User: The target is preprotein translocase subunit YajC from Verrucomicrobiae, possibly just one domain of it: MKTLQLILLVTAITLSAHADTLTPVKDSTQAAMLETQSGKQVELMLKSGQSIGGKVTFVGDNIVHLAALTGKEMYEATVSISDISAVVVRTAK

The starting binder is an antibody Fv: VH: EVKLQESGPSLVKPSQTLSLTCSVTGDSVSYGVWSWIRQFPGNRLEYMGFVARSDFTNYNPSLKSRISITRDTSKNQYYLDLNSVTTEDTAVYYCANLANFYWGQGTTVTVSS VL: DIELTQSPATLSVTPGNSVSISCRASQSLLSFTGVQSFFWYQQKSHESPRLLIKYASFLQSGIPSRFSGSGSGTDFTLSINSVETEDLAVYFCQQDEDDPWTFGGGTKLEIK

Predicted structure:
């Protein structure tokens, strides 16, 4: 009953509020997490201590492209994936 | 210059699978977000879904049991398959890259006996 | 789904006059990063949609300056100052704040 309710709850959440949630598995990479956020606004915390917000428009092998940057809506950036310390998203709900 | 061009049948019978192709020139379907959007009689637009890098897909929940969006990077094409169509699936179908605001010209598909 | 309600459904205007088109969202379209996830499109007869305004207020390159967008959160307006005969079209709002992405029902602009 507990496991079945949990499975149903997770399934319902993924059906109604998917794509805003990070769901890593054991060997997940930042690139894989960024792919799930394609077309969505994220905030990237960089190893430098700076952060950059924008919409994920392209995920390459080594870079991610952001459009609609925070405070710079008409600007784009490429970010080295190896320089990302955290990917921040809005939780589904 | 990026161009998206839809192709496929203009008439499909009810209960069959609607299959469309988007041919892309000037950009690569290997990266980025590649969408299908349809426009019903009466102008209503419906976002159907996309395919992206590593074949990650995102589908409109209203279609998720019937829709498949795939790509062929060697041909630089991506595809729509919509199963079990009814007359309510009659629409103009657009391929699009909404992140870069590119739209195909659209192809009209009629579902009728 | 985030519902977008456009009003009016149809406008008739004499060239040279100005019009406004409203779009109301069922939920805020302000992203957590501070971006308005809202767009305006124009669709002329037998054409695909053409982007006019991105992120609520930013005019797309190549679009005449008589078009402008304003609003935030749930209430957005497209303004056309000094309408020209070439502006005959259906106008759509669109959001990409939440899945699935949705469009407004359209506003048909007719020229008298």
């Amino acid at each position: 009953m507990k496991t079945l309710q949990l499975i149903l709850l997770v399934t319902a959440i993924t059906l109604s509020a998917h794509a805003d949630t990070l769901t890593p598995v054991k060997d997940s990479t930042q690139a894989a997490m960024l792919e799930t956020q394609s077309g969505k606004q994220v905030e990237l915390m960089l190893k430098s201590g700076q952060s950059i917000g924008g919409k994920v428009t392209f995920v390459g092998d080594n870079i991610v492209h952001l459009a609609a940057l925070t405070g710079k809506e008409m600007y784009e950036a490429t970010v080295s994936i190896s320089d990302i310390s955290a990917v921040v998203v809005r939780t589904a709900k | 210059e990026v161009k998206l061009q839809e192709s496929g049948p203009s008439l499909v019978k009810p209960s069959q699978t609607l299959s469309l192709t988007c041919s892309v020139t000037g950009d690569s379907v290997s990266y980025g977000v590649w969408s299908w959007i349809r426009q019903f009689p009466g102008n209503r637009l419906e976002y159907m879904g996309f395919v992206a890098r590593s074949d990650f897909t995102n589908y409109n929940p209203s279609l998720k049991s019937r829709i498949s969006i795939t790509r062929d990077t060697s041909k630089n094409q991506y595809y729509l398959d919509l199963n079990s169509v009814t007359t309510e699936d009659t629409a103009v179908y657009y391929c699009a890259n909404l992140a870069n605001f590119y739209w195909g010209q659209g192809t009209t598909v009629t579902v009728s006996s | 789904d985030i519902e977008l309600t456009q009003s009016p459904a149809t406008l008739s205007v004499t060239p040279g006059n100005s019009v406004s088109i409203s779009c109301r969202a069922s939920q805020s379209l302000l992203s957590f990063t501070g971006v308005q996830s809202f767009f305006w499109y124009q669709q002329k007869s037998h054409e695909s949609p053409r982007l006019l305004i991105k992120y609520a207020s930013f005019l797309q390159s190549g679009i005449p300056s008589r078009f402008s967008g304003s609003g935030s959160g749930t209430d957005f307006t497209l303004s056309i100052n000094s309408v020209e005969t070439e502006d005959l079209a259906v106008y759509f709002c669109q959001q990409d704040e939440d899945d699935p992405w949705t469009f407004g029902g359209g506003t048909k602009l007719e020229i008298k």

Where does it sit?

Advisor: It covers target strands that include G39 to E43, K55 to V59 and V88, along with helical E35 and T36 and loop residues such as D61, E73, M74 and R90. All structures and binding effects here are predictions, not measurements. Binder residues carry a VH or VL label, unlabelled residues are the target's, and numbering runs sequentially along each chain.

User: What does VH A99V do?

Advisor: VH A99, in CDR-H3, rests against T57. The mutant is superior by the score and becomes the working design. Valine keeps that contact, while VH F56 gains packing with E35 and VL Y55 with K55. The extra methyl groups probably fill the space beside T57 more snugly.

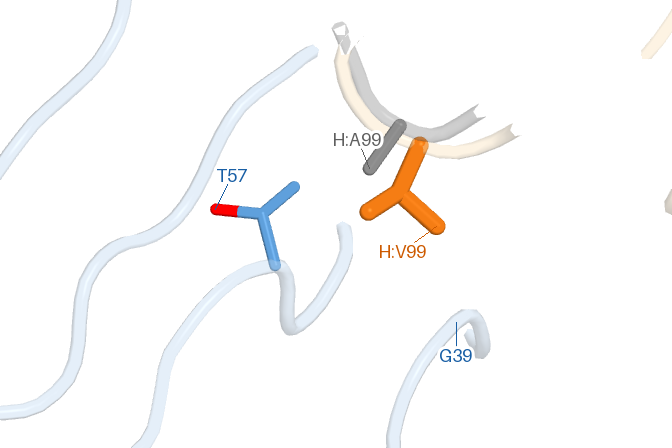
VH A99V is shown near G39 and T57, with the old side chain gray, the new one orange and target residues blue. Here and below, any dashes link polar atoms that lie close in one sampled model; some don't hold up in repeat predictions, and the text doesn't count them.

User: And VH F56Y?

Advisor: This CDR-H2 phenylalanine lies against E35 and T36. The score is essentially unchanged, so phenylalanine stays. Tyrosine still touches T36 and hydrogen-bonds to its backbone but gives up E35, possibly an even trade.

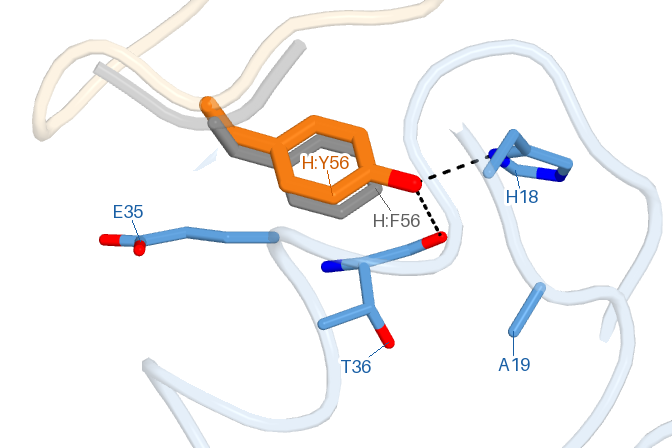
VH F56Y is shown with target H18, A19, E35 and T36.

User: What about VH Y31R with VL F32L?

Advisor: VH Y31 in CDR-H1 contacts F58 and G60, while VL F32 in CDR-L1 nestles among Q41, V42, E43, V88, V89 and R90. By the score, the pair is far inferior. The binder can no longer be placed reliably on the target. Losing two aromatic surfaces may be the cause, but their effects cannot be separated.

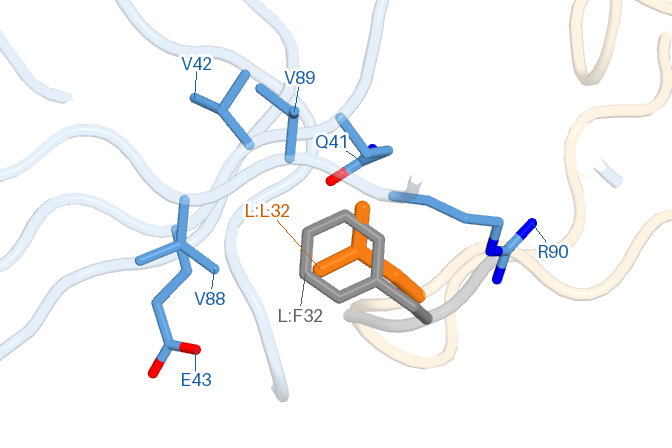
VL F32L appears beside target Q41 to E43 and V88 to R90.

User: How does VH V99I fare?

Advisor: The valine sits against T57. Isoleucine is inferior by the score. It also touches T57, and VH R53 picks up G60, so the contacts show no obvious defect. Perhaps this spot suits something larger than alanine but smaller than isoleucine.

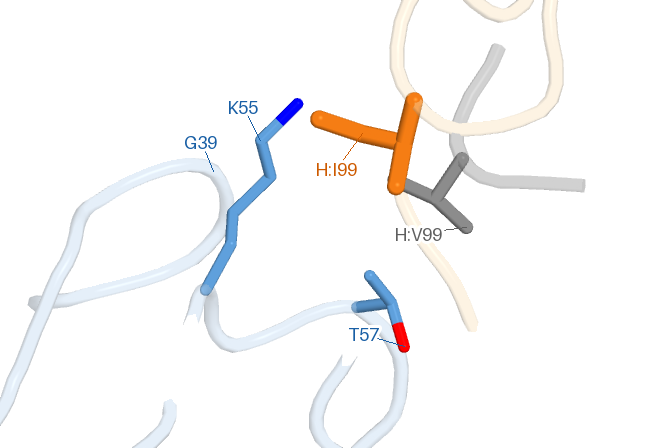
VH V99I is drawn with target G39, K55 and T57.

User: Suppose VH Y31F is combined with VL Y55T?

Advisor: VH Y31 meets F58 and G60. VL Y55, in CDR-L2, hydrogen-bonds to K55 and lies against K55, A68 and E73. This mutant scores about level with the working design and is not kept. Phenylalanine preserves the F58 and G60 packing, threonine only grazes A68 and E73, and VL E97 gains a backbone hydrogen bond with R90. Gains may be offsetting losses.

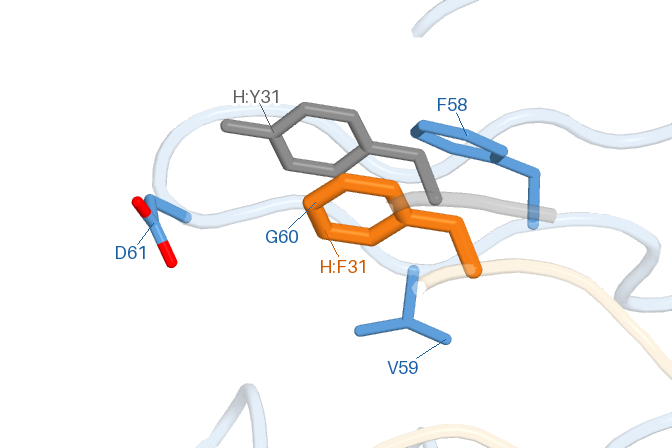
VH Y31F is shown beside target F58 to D61.

User: What happens with VL F39V and VL D99E?

Advisor: VL F39 in CDR-L1 just brushes K55, and VL D99 in CDR-L3 forms a salt bridge with K40. The result is inferior by the score. Glutamate keeps the bridge, but valine makes no lasting contact. VH V33 gains S38, while VL Y55 leaves K55 and picks up M74. Disturbed packing around K55 could be responsible, though neither mutation is tested alone.

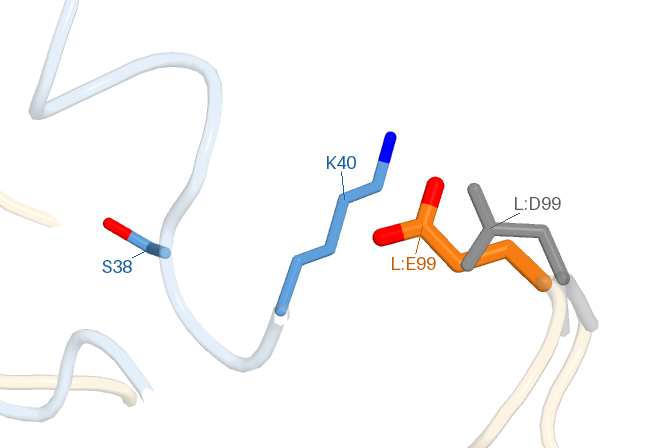
VL D99E appears with target S38 and K40.

User: And VL Y55F by itself?

Advisor: The tyrosine contacts A68, E73 and K55, with a hydrogen bond to the lysine. Removing its hydroxyl gives a far inferior score. The ring keeps A68 and E73 but trades K55 for M74, and new VH contacts with S38 and G60 do not compensate. The lost bond cannot be the whole explanation, since threonine is tolerated alongside VH Y31F. A large ring with no polar tip may sit poorly among these charged residues.

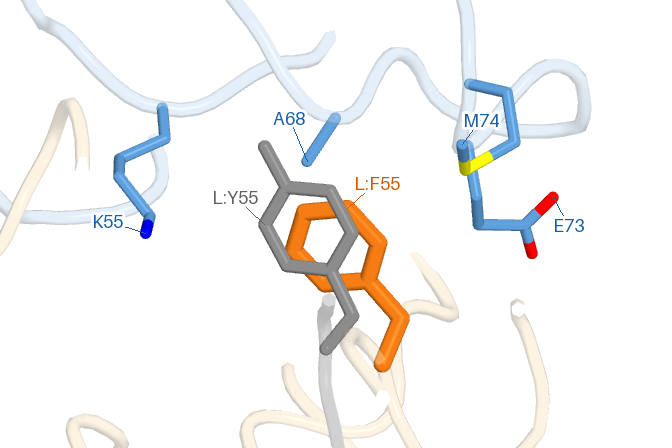
VL Y55F is drawn with target K55, A68, E73 and M74.

User: What about VH V99A plus VH N100S?

Advisor: VH V99 touches T57, while its CDR-H3 neighbour has no stable target contact. This mutant is far inferior by the score. Alanine still reaches T57, serine stays unengaged, and VL Y55 loses its packing against K55. Undoing the earlier valine gain probably costs something, and the asparagine may help shape the loop.

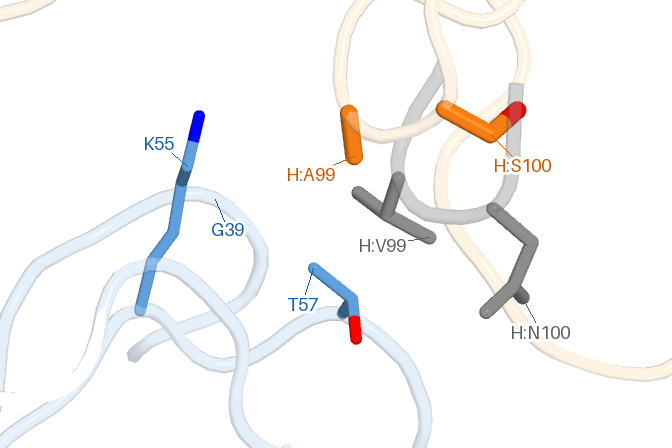
VH V99A and VH N100S are shown near target G39, K55 and T57.

User: How about VL F39Y with VL D99V?

Advisor: VL F39 lightly contacts K55, and VL D99 pairs with K40. By the score, the combination is inferior. The new tyrosine hydrogen-bonds to K55, but VL Y55 loses its hold on that lysine and meets M74, while valine makes no persistent contact. The new bond may merely replace an old one. Both mutants that alter VL F39 share this rearrangement, though both also alter VL D99.

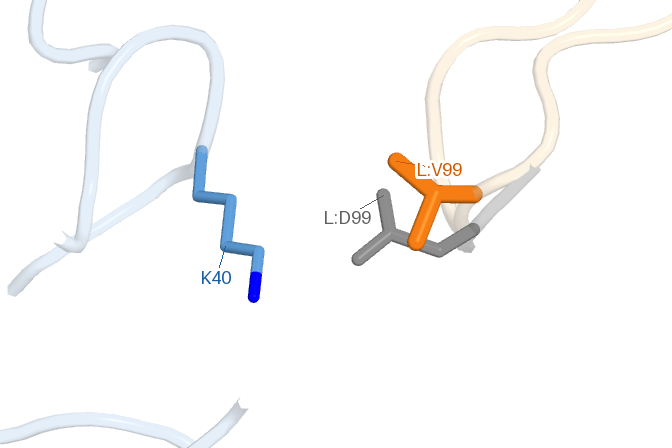
VL D99V is shown beside target K40.

User: What do VL L59F and VL W101T do together?

Advisor: VL L59 in CDR-L2 skims M74, and VL W101 in CDR-L3 lies over G39. The score marks this mutant as far inferior, and no dependable binding arrangement emerges. Glycine leaves backbone exposed for a broad ring to cover, so losing tryptophan is a plausible cause, although the added phenylalanine could also interfere.

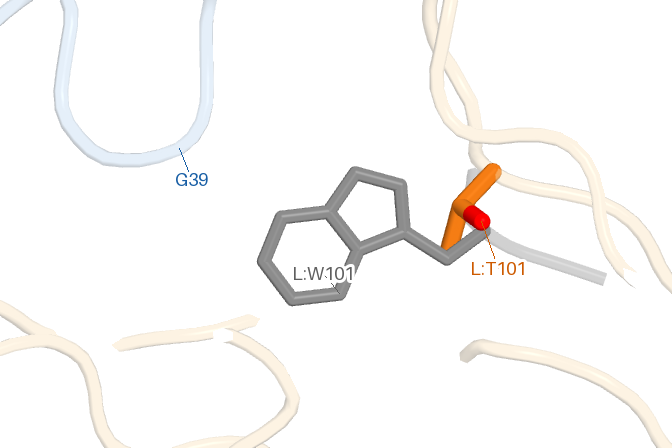
VL W101T appears with target G39.

User: And VL T33F?

Advisor: This CDR-L1 threonine touches and hydrogen-bonds to Q41, and makes a backbone hydrogen bond with T70. Phenylalanine is far inferior by the score, leaving the binder's placement uncertain. It removes a hydroxyl and probably crowds a spot suited to a small polar residue.

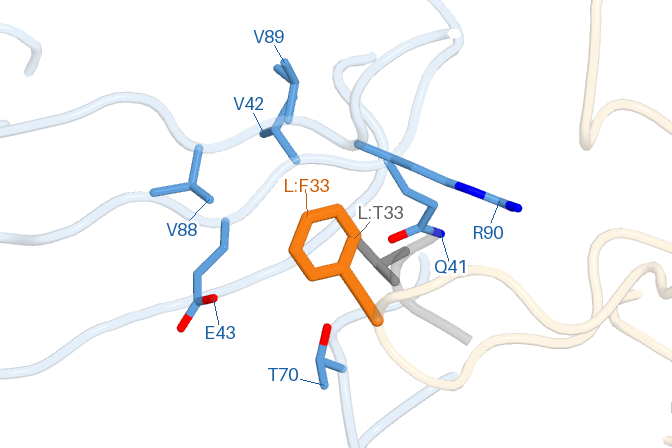
VL T33F is drawn among target Q41 to E43, T70 and V88 to R90.

User: What does VL D99R do?

Advisor: The aspartate forms the salt bridge with K40. Reversing its charge proves superior by the score, and VL D99R joins VH A99V in the working design. Arginine lies along K40 and hydrogen-bonds to the backbone of T36 and S38. Its long reach to those carbonyls apparently outweighs losing the K40 bridge, the bridge from VL D98 to R90, and the packing of VL Y55 against K55.

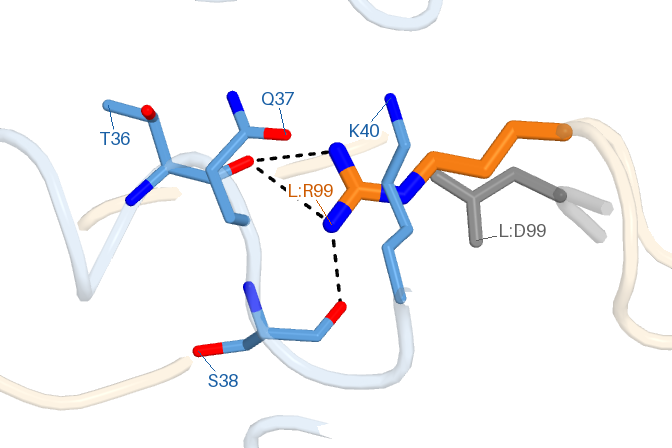
VL D99R is shown with target T36, Q37, S38 and K40.

User: How does VH R53Y compare?

Advisor: This CDR-H2 arginine forms salt bridges with E35 and D61, contacts E35 and V59, and has a backbone hydrogen bond with E35. Tyrosine comes out inferior by the score. It retains the packing and backbone bond, adds G60 and hydrogen-bonds to D61, while VH Y31 loses the bond it now has to D61. A neutral ring probably cannot replace a positive charge between two acids.

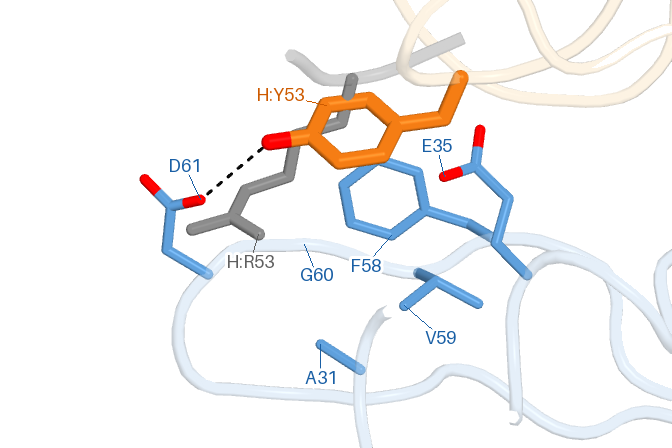
VH R53Y appears near target E35, V59, G60 and D61.

User: What about VL G34S with VL V35I?

Advisor: In CDR-L1, VL G34 grazes E73, and VL V35 rests on Q41, A68 and E73. The score barely moves, so neither mutation is carried forward. Both new residues keep the same partners, suggesting that the extra bulk fits but adds little.

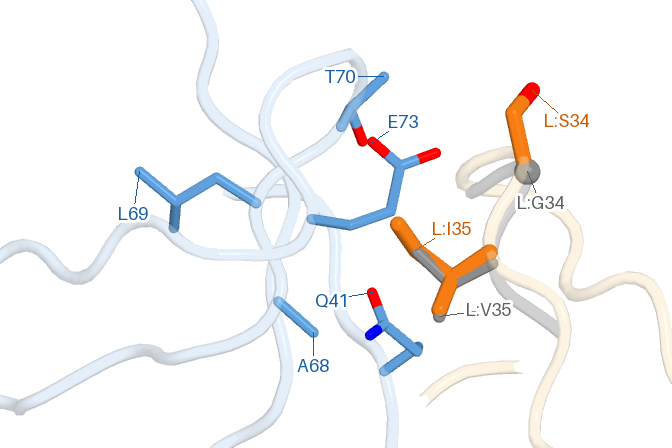
VL V35I and VL G34S are shown with target Q41, A68 to T70 and E73.

User: And VH R53A with VL Y55F?

Advisor: VH R53 bridges E35 and D61 and touches V59, while VL Y55 bonds to K55 and contacts A68 and E73. Together the mutations are far inferior by the score. Alanine reaches only F58, and phenylalanine again swaps K55 for M74. Nearby contacts shift too, with VH Y31 losing G60 and D61. VL Y55F is already very costly alone, and the missing salt bridges probably add to the damage.

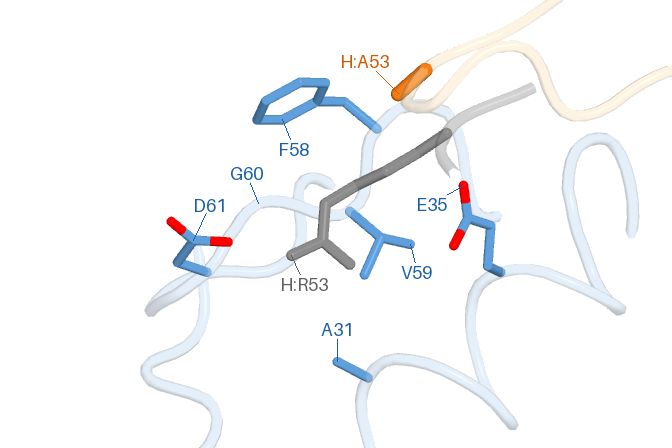
VH R53A is drawn with target A31, E35 and F58 to D61.

User: What happens with VH V99I and VL E97D?

Advisor: VH V99 contacts T57. VL E97, in CDR-L3, forms salt bridges with R90 and K93 and leans on the latter. The mutant is inferior by the score. Aspartate keeps both bridges without the packing, and isoleucine touches G39 as well as T57. Since VH V99I is inferior alone, it may account for this result.

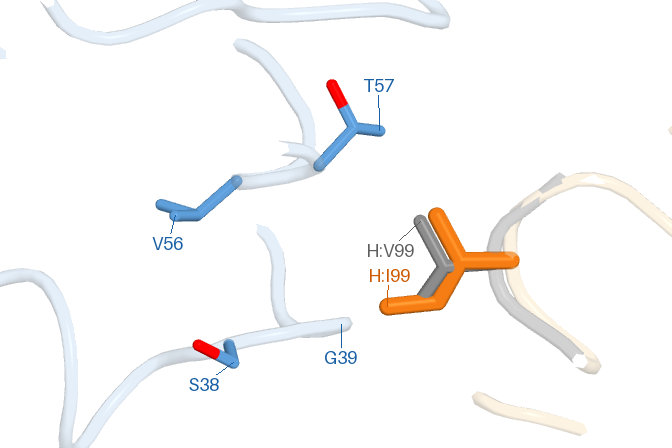
VH V99I appears with target S38, G39, V56 and T57.

User: How about VL L29V with VL G34D?

Advisor: Both lie in CDR-L1, where VL L29 has no consistent target contact and VL G34 only brushes E73. By the score this pair is superior, and both mutations enter the working design. Valine remains unengaged and aspartate still only brushes E73, so the contacts do not explain the gain. An effect on loop shape is possible, but neither mutation can be credited alone.

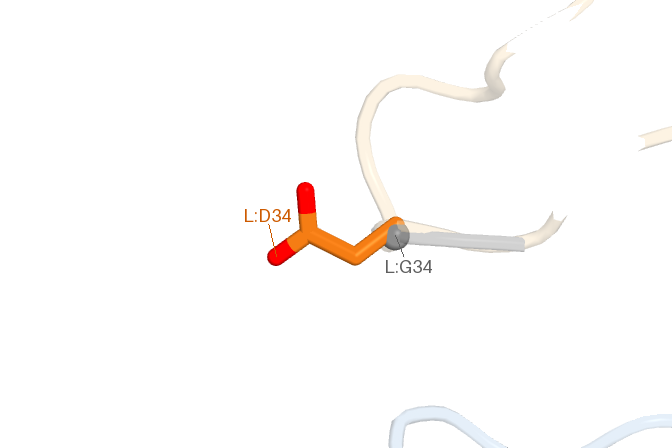
VL G34D is shown with no target residue close enough to draw.

User: And VH Y31R with VH S54N?

Advisor: VH Y31 lies against F58 and G60 and hydrogen-bonds to D61, while VH S54 in CDR-H2 scarcely reaches E35. The combination is inferior by the score. Asparagine touches and hydrogen-bonds to E35, but arginine keeps only F58. VH R53 gains G60, and VL T33 loses its packing against Q41. Losing the aromatic ring may outweigh the gains, although VH Y31R is never tested alone.

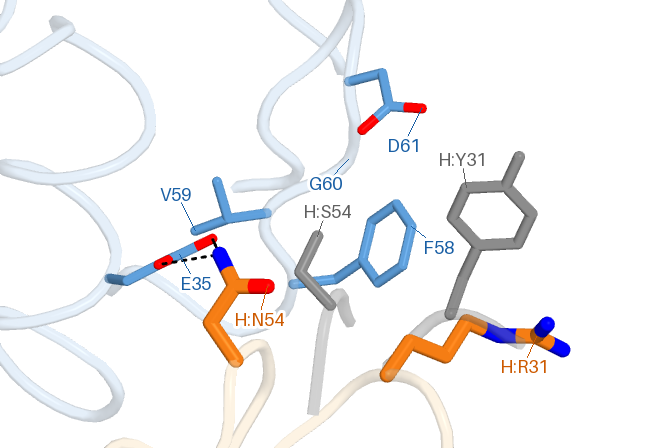
VH Y31R and VH S54N are drawn with target E35 and F58 to D61.

User: Which design is best overall?

Advisor: The working design carrying VH A99V, VL L29V, VL G34D and VL D99R is far superior to the start by the score, and its interface is predicted with confidence.

Its sequence is: VH: EVKLQESGPSLVKPSQTLSLTCSVTGDSVSYGVWSWIRQFPGNRLEYMGFVARSDFTNYNPSLKSRISITRDTSKNQYYLDLNSVTTEDTAVYYCANLVNFYWGQGTTVTVSS VL: DIELTQSPATLSVTPGNSVSISCRASQSVLSFTDVQSFFWYQQKSHESPRLLIKYASFLQSGIPSRFSGSGSGTDFTLSINSVETEDLAVYFCQQDEDRPWTFGGGTKLEIK

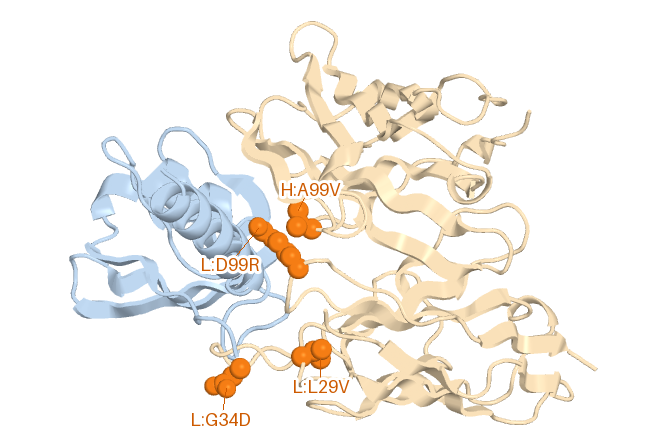
The final complex is shown with the target pale blue, the binder pale orange and side chains that differ from the start as orange spheres.

User: What does this target want from a binder?

Advisor: The predictions favor a medium-sized valine at VH 99 against T57, a positive arginine at VH 53 between E35 and D61, and an arginine at VL 99 reaching the backbone of T36 and S38. They also favor small, polar threonine at VL 33 beside Q41, and tyrosine over phenylalanine at VL 55 beside K55.

Paired mutations suggest, less firmly, keeping aromatic rings at VH 31 against F58 and G60, at VL 32 among V42, V88 and V89, and at VL 101 over G39. They also support retaining VL F39 and VH N100, and taking VL V29 and VL D34 together.

The predictions argue against isoleucine at VH 99, a bulky ring at VL 33, a neutral residue at VH 53 and stripping away those aromatic contacts. They favor judging a new hydrogen bond or an existing salt bridge by what the neighbouring residues gain or lose with it.